Interviewer: The target is a bacterial thioredoxin-dependent peroxiredoxin.

Target sequence: MLYVYPKDDTPGCTREACDFRDSATLRAHGAAILGLSRDDAASHGKFAEKYSLPFPLLSDPEAEYIRAIGAWGTKNMYGKVSEGIKRQTFLIGPDGRLVKSWLAVQVDGHADAVAAAIDKDRAAHE

Starting minibinder: MSKKERLLMLLKQFEKFLKIMEEFSKRSKKPDSRLMREYLKTYKRFAESVKKSDDEDYVLLELILKIIIKNMIEEIKYYKKNA

Backbone model:
Amino acid sequence: MLYVYPKDDTPGCTREACDFRDSATLRAHGAAILGLSRDDAASHGKFAEKYSLPFPLLSDPEAEYIRAIGAWGTKNMYGKVSEGIKRQTFLIGPDGRLVKSWLAVQVDGHADAVAAAIDKDRAAHE
Amino acid sequence: MSKKERLLMLLKQFEKFLKIMEEFSKRSKKPDSRLMREYLKTYKRFAESVKKSDDEDYVLLELILKIIIKNMIEEIKYYKKNA
Repeated sequence: MLYVYPKDDTPGCTREACDFRDSATLRAHGAAILGLSRDDAASHGKFAEKYSLPFPLLSDPEAEYIRAIGAWGTKNMYGKVSEGIKRQTFLIGPDGRLVKSWLAVQVDGHADAVAAAIDKDRAAHE
Repeated sequence: MSKKERLLMLLKQFEKFLKIMEEFSKRSKKPDSRLMREYLKTYKRFAESVKKSDDEDYVLLELILKIIIKNMIEEIKYYKKNA
């Protein structure tokens, strides 16, 4: 799975990362977890060390790949309109196909939702 | 070049850079064996996916492999500079 998040070491992004880290279901399935943000490698290193994040955090400072996958767009932040990273998650199955995508992630319950989607996909292939 | 051939080429690059990073990790005073295990797990998942894939609907898979390879190149540059 690939998840796109706005910025290292912020409350929502930290909770999302820790929830993925702590998901027994993701671990039991051997899910490959990849994080993606615009932060540089030094920031990712500090973030991962601070919160013991075991999975790779990928850096895209120019948002080249973030834009290519569609995780870039217009935001409304308390009446201020800007462009930036959208919180998104992409679940890819063992056959390389997109199982499910979350294009407007709400952090609360998100790791459980991804885990449930994996359970559902595995049950469909049994 | 087909999408599957591009994916296979990227997968070979991933494996190559994994071997390079593993050698630098062995020389490190603080090897990050947990991160290396996750990269190896990621490689195995991508290898399985590429093997089972056809030439349809794998643009996202290709993009993710490219991001990974770009980041591994930067990690290797860091290790060479600080070796």

Designer: All structures and binding effects here are computed, not measured, and may be mistaken.

Interviewer: The first trial changes the binder's threonine 42 to histidine and leucine 63 to isoleucine. What happens?

Designer: Predicted binding is weaker. Thr42 rests on the target's Leu34, whereas the histidine only grazes Gly30 and Ala32. Ile63 adds the target's Tyr65, but the binder shifts and gives up contacts elsewhere.

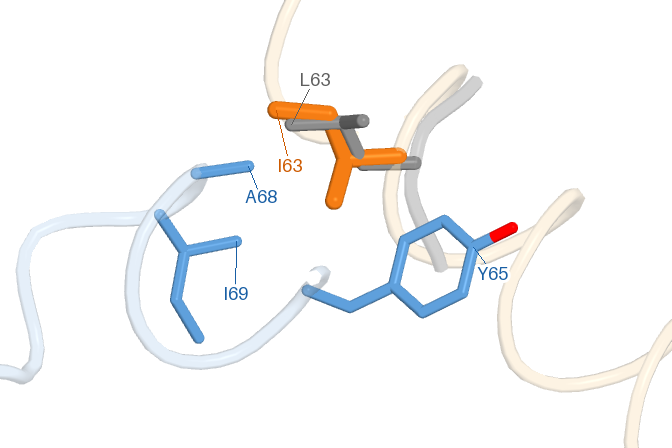
Leucine 63 to isoleucine beside target Tyr65, Ala68 and Ile69, with the old side chain gray, the new orange and the target blue. Here and below, any dashes link polar atoms that lie close in one sampled model; a bond that most other predictions lack is treated as absent in the text.

Interviewer: What about leucine 35 to phenylalanine and lysine 66 to threonine?

Designer: The pair is expected to hurt. Binder position 35 trades the target's Pro56 for Pro54 and Phe55, while position 66 stays against Tyr65. The ring may fit less well, but neither edit is isolated.

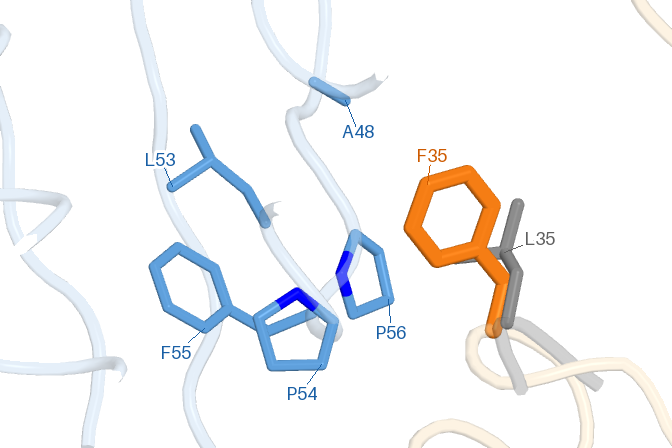
Leucine 35 to phenylalanine near target Pro54, Phe55 and Pro56.

Interviewer: Arginine 45 to glutamine, serine 49 to lysine and glutamate 75 to aspartate?

Designer: Predicted binding holds level. Binder positions 45 and 49 lose hydrogen bonds to the target's backbone. Removing a positive charge near the target's Arg122 and placing lysine against its Asp95 may compensate.

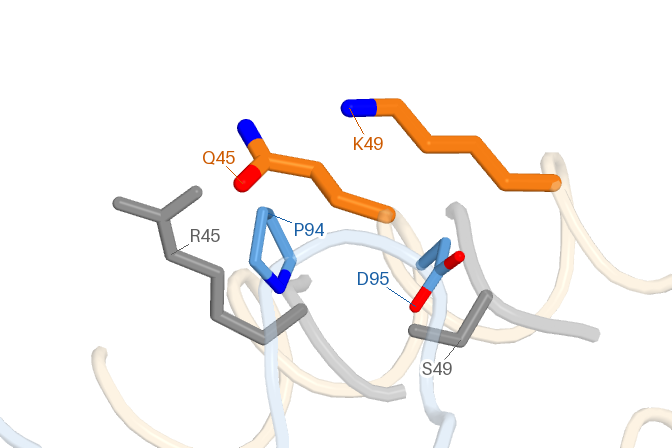
Serine 49 to lysine and arginine 45 to glutamine with target Pro94 and Asp95, the old binder overlaid on the new pose.

Interviewer: Tyrosine 39 to histidine, with serine 53 to alanine?

Designer: The prediction hardly moves. Either ring lies against the target's Pro56, and binder position 53 remains marginal.

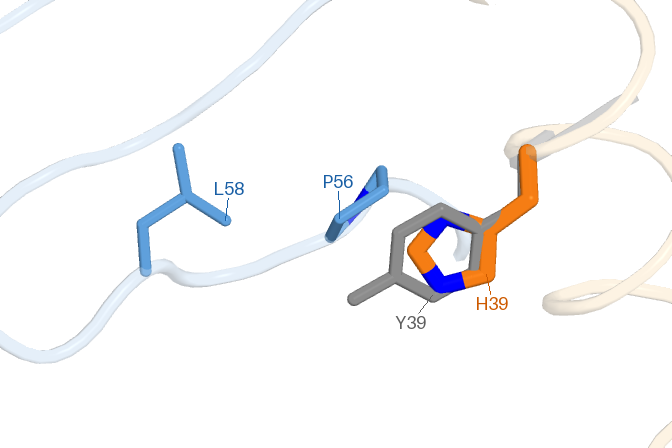
Tyrosine 39 to histidine near target Pro56 and Leu58.

Interviewer: Tyrosine 58 to arginine and leucine 60 to isoleucine?

Designer: Again, predicted binding is about the same. Binder position 58 leaves the target's Gly96 and Arg97, and position 60 loses Phe90 but keeps Ile69 and Ile92. New packing by the binder's Tyr39 and Thr42 may offset this.

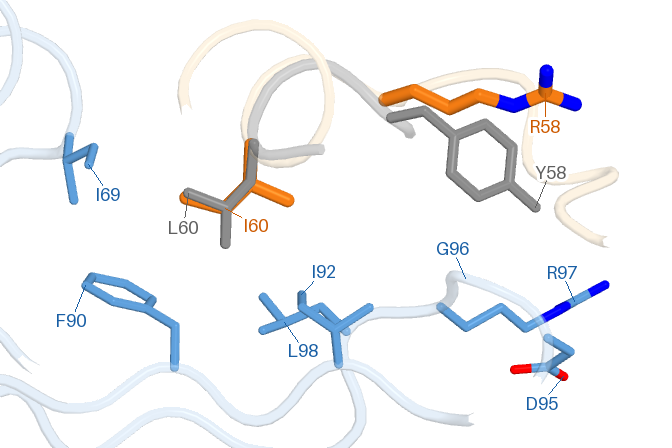
Leucine 60 to isoleucine and tyrosine 58 to arginine near target Ile69, Phe90, Ile92 and Arg97.

Interviewer: Glutamate 48 to aspartate, leucine 60 to tryptophan and leucine 61 to tyrosine?

Designer: This is a poorer predicted binder. Trp60 additionally reaches the target's Leu98, and Tyr61 hydrogen-bonds to its Gly93 backbone. However, the binder's Lys41 and Arg45 lose contacts around target Gly30 to Ala32, so the added bulk may lever that helix away.

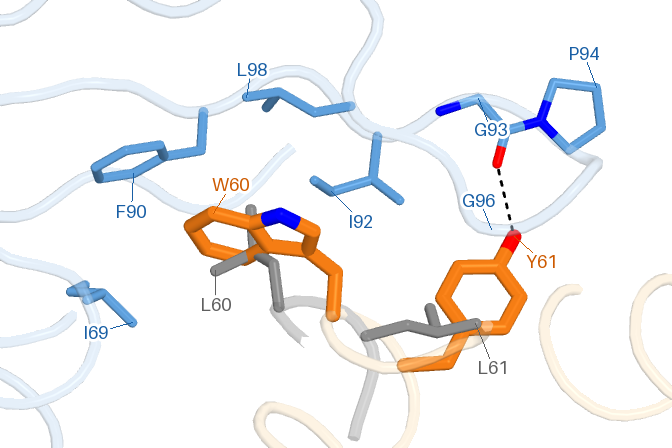
Leucine 60 to tryptophan and leucine 61 to tyrosine among target Phe90, Ile92, Gly93 and Leu98.

Interviewer: Lysine 52 to proline, isoleucine 64 to tyrosine and lysine 66 to methionine?

Designer: Predicted binding is much weaker, and the binder cannot be placed reliably. The original residues touch the target's Asp95, Leu2 and Tyr65, respectively. Proline could disrupt the helix or tyrosine crowd Leu2, but both are guesses.

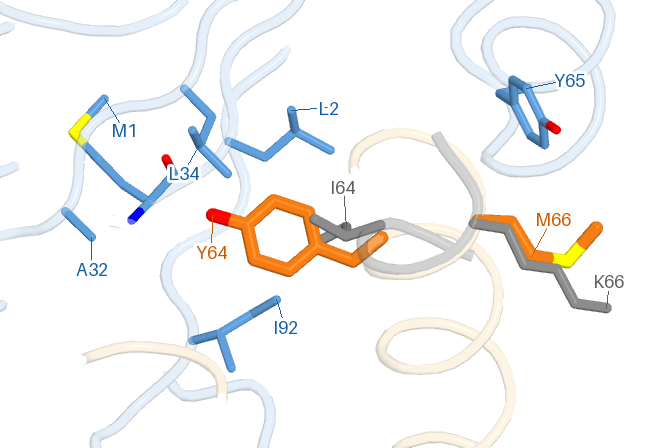
Isoleucine 64 to tyrosine and lysine 66 to methionine near target Leu2, Leu34 and Tyr65.

Interviewer: Lysine 41 to isoleucine, tyrosine 58 to tryptophan and leucine 63 to tyrosine?

Designer: The design is predicted to bind more weakly. Ile41 cannot make lysine's hydrogen bond to the target's Ala31 backbone, and Trp58 finds no steady partner. Tyr63 adds the target's Tyr65, apparently without making up the loss.

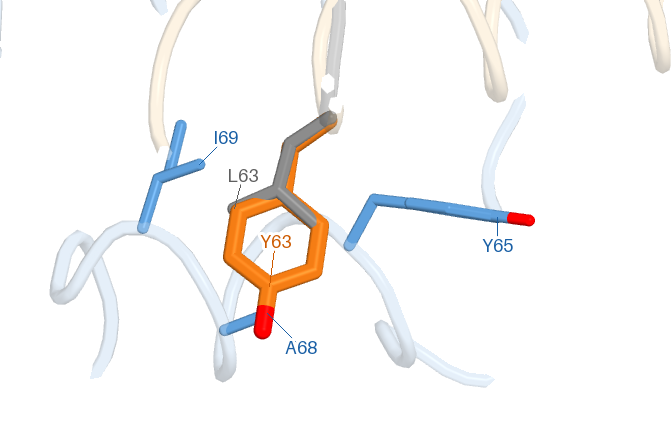
Leucine 63 to tyrosine beside target Tyr65, Ala68 and Ile69.

Interviewer: Glutamine 13 to arginine, tyrosine 39 to histidine and threonine 42 to histidine?

Designer: Predicted binding is stronger, and all three enter the baseline. His42 now nestles among the target's Ala32, Ile33, Phe55 and Pro56, hydrogen-bonding to the Ile33 backbone. His39 adds the target's Phe55, while Arg13 has no steady contact. Neither histidine brought a predicted gain in its earlier trial, so they may cooperate, with the smaller ring at 39 making room.

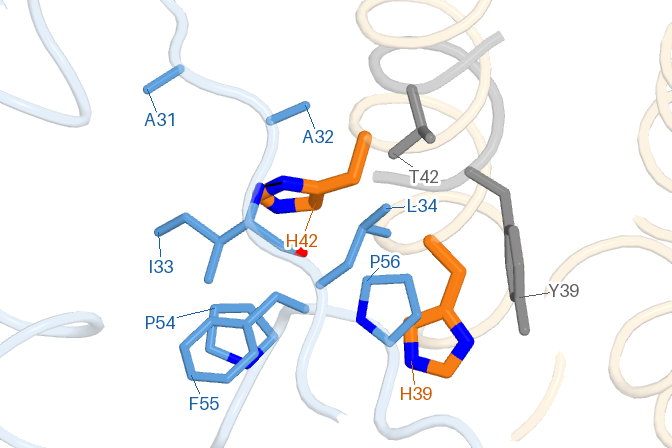
Threonine 42 to histidine and tyrosine 39 to histidine against target Ala32, Ile33, Phe55 and Pro56.

Interviewer: On that baseline, valine 59 to glutamate, leucine 63 to isoleucine and tyrosine 78 to lysine?

Designer: There is little predicted difference. Binder positions 59 and 78 stay off the target. Ile63 again adds the target's Tyr65, while other contacts from its helix rearrange.

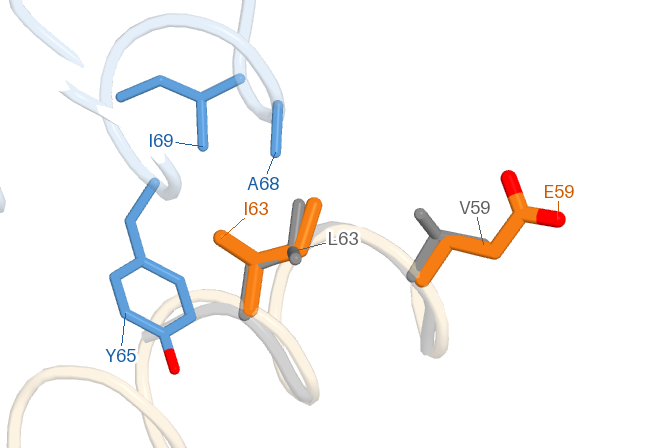
Leucine 63 to isoleucine and valine 59 to glutamate, with target Tyr65, Ala68 and Ile69.

Interviewer: Histidine 42 to tryptophan, glutamate 56 to aspartate and asparagine 71 to methionine?

Designer: These are expected to hurt badly, and no trustworthy pose emerges. Tryptophan may be too large for the His42 site, and methionine lacks the amide with which Asn71 can bond to the target's Ser59 backbone. Either could matter.

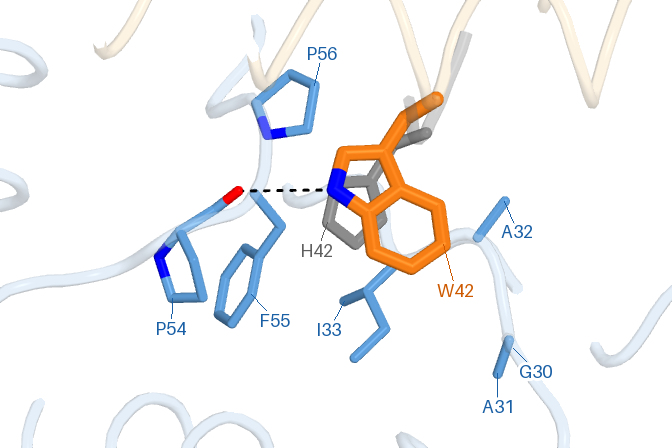
Histidine 42 to tryptophan near target Ala32, Ile33, Phe55 and Pro56.

Interviewer: Leucine 18 to isoleucine, isoleucine 67 to valine and glutamate 75 to alanine?

Designer: The result is predicted to bind more tightly and becomes the baseline. Only binder position 67 touches the target, keeping Tyr65 but losing Leu58. Meanwhile, the binder's His39 gains a hydrogen bond to the target's Leu53 backbone, and Leu35 moves onto target Ala48. The helices may settle better, though no single edit can be credited.

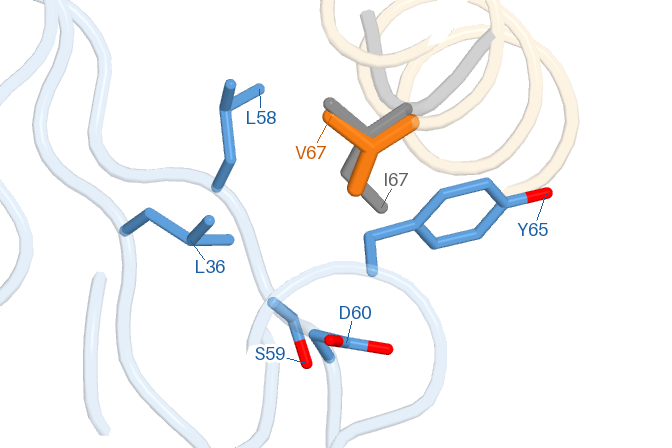
Isoleucine 67 to valine near target Leu58 and Tyr65.

Interviewer: Proline 31 to alanine, aspartate 32 to threonine and serine 53 to alanine?

Designer: Predicted binding is essentially unchanged. These binder positions at most skim the target, before and after.

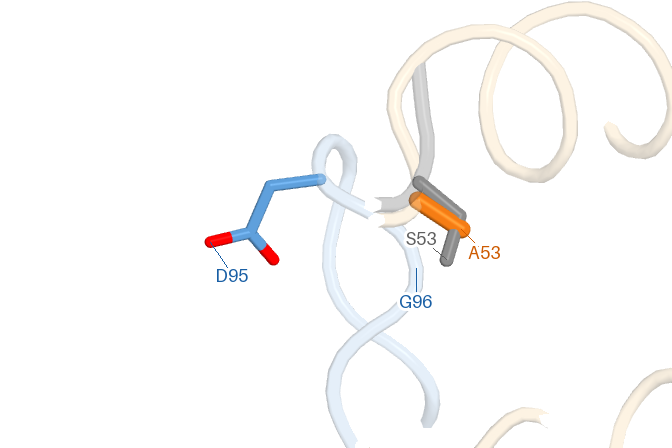
Serine 53 to alanine near target Asp95 and Gly96.

Interviewer: Glutamate 22 to leucine and tyrosine 78 to lysine?

Designer: That makes a far poorer predicted binder. Leu22 newly touches the target's Pro54, Phe55 and Pro56, perhaps competing with the binder's histidines there. Lys78 stays off the target and was tolerated earlier, so suspicion falls on Leu22, without proof.

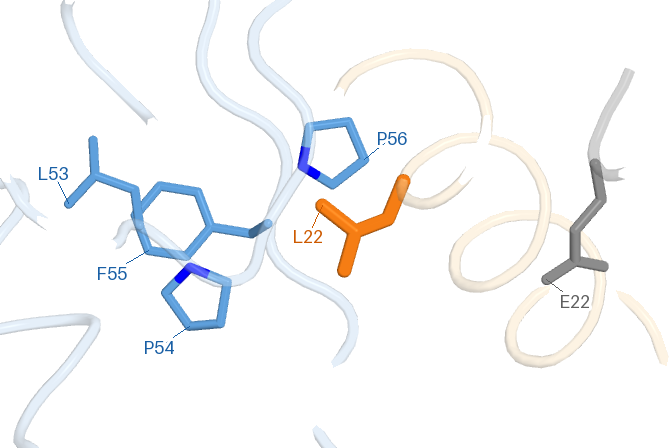
Glutamate 22 to leucine by target Pro54, Phe55 and Pro56, the old binder overlaid on the new pose.

Interviewer: Glutamate 38 to aspartate, glutamate 48 to asparagine and serine 53 to alanine?

Designer: They are expected to be neutral. The shorter Asp38 still reaches the target's Pro54, and the other two remain peripheral.

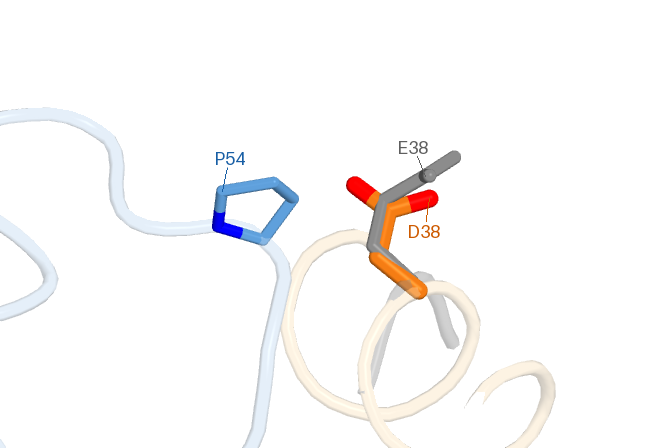
Glutamate 38 to aspartate beside target Pro54.

Interviewer: Phenylalanine 46 to tyrosine and serine 49 to glutamate?

Designer: The pair is expected to help, and both join the baseline. Tyr46 keeps a ring against the target's Leu34. Glu49 retains contact with the target's Pro94 and a backbone hydrogen bond to Gly96, and adds packing on Gly93, perhaps through its longer side chain. The binder's Val67 also reaches target Leu58.

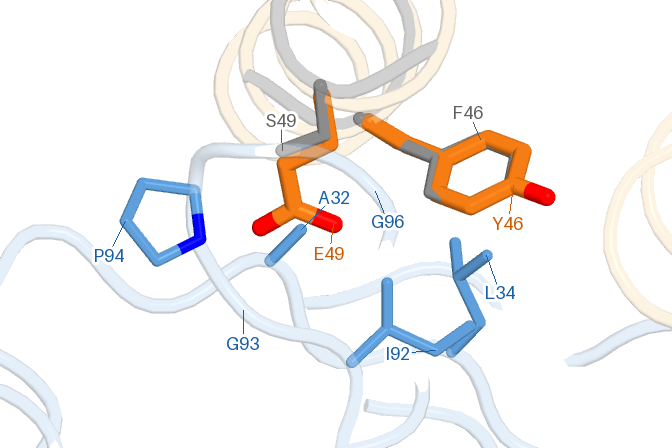
Serine 49 to glutamate and phenylalanine 46 to tyrosine near target Leu34, Gly93, Pro94 and Gly96.

Interviewer: Aspartate 32 to threonine, glutamate 49 to serine and aspartate 54 to glycine?

Designer: Predicted binding weakens. Ser49 hydrogen-bonds to the target's Gly93 instead of packing against it, and the backbone bond to Gly96 disappears. The other positions have little or no contact, though glycine could loosen the binder's loop.

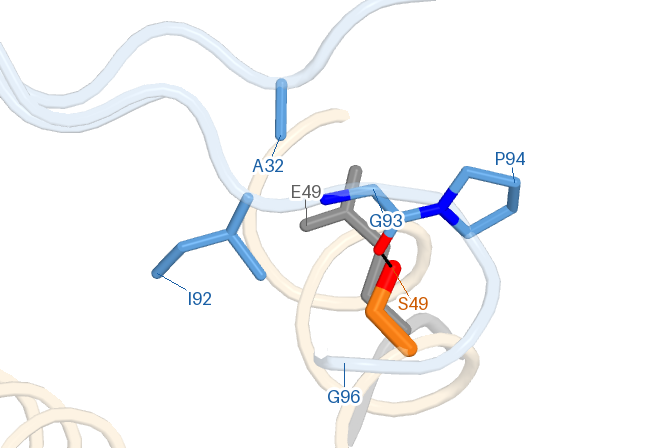
Glutamate 49 to serine near target Gly93, Pro94 and Gly96.

Interviewer: Methionine 1 to phenylalanine, glutamate 49 to serine and leucine 63 to isoleucine?

Designer: This too is predicted to bind more weakly. Phe1 stays off the target, and Ile63 again adds the target's Tyr65. Ser49 keeps the bond to target Gly96 this time, so lost packing on Gly93 is the shared feature. That points toward glutamate, although neither reversal is made alone.

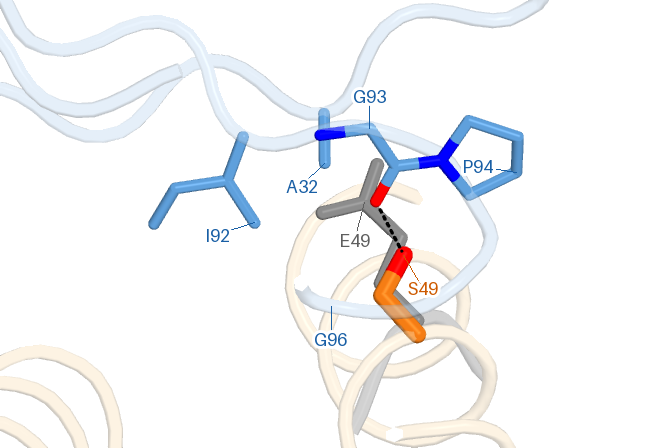
Glutamate 49 to serine beside target Ile92, Gly93, Pro94 and Gly96.

Interviewer: Which design is best overall?

Designer: The baseline carrying Arg13, Ile18, His39, His42, Tyr46, Glu49, Val67 and Ala75. Its predicted binding is far stronger than the starting design's, and its interface is confidently modelled.

Final sequence: MSKKERLLMLLKRFEKFIKIMEEFSKRSKKPDSRLMREHLKHYKRYAEEVKKSDDEDYVLLELILKVIIKNMIEAIKYYKKNA

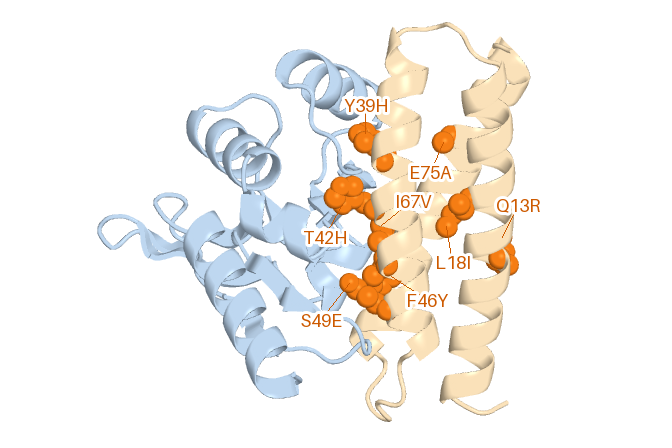
The whole final complex, with the target pale blue, the binder pale orange and side chains that differ from the start as orange spheres.

Interviewer: What does this target want from a binder?

Designer: The predictions favor two helices that combine hydrophobic packing with hydrogen bonds to exposed backbone. On one, compact polar rings, His39 and His42 together, bond to the target's backbone around Ala31 to Ile33 and Leu53 to Phe55. The binder's aromatic Tyr43 and Tyr46 cover target Leu34, and the long Glu49 lies along target Gly93 and Pro94.

On the other, they favor moderately sized aliphatic residues at binder positions 60, 61, 63, 64, 67 and 68, facing the target's Leu2, Leu58, Tyr65, Ile69, Phe90 and Ile92. The binder's polar Asn71 meets the target's Ser59 backbone.

They lean against larger aromatics at binder positions 35, 42, 60, 61, 63 and 64, proline at 52, leucine at 22 and methionine at 71, though each was tried only alongside other edits. Extra contacts alone do not ensure stronger predicted binding.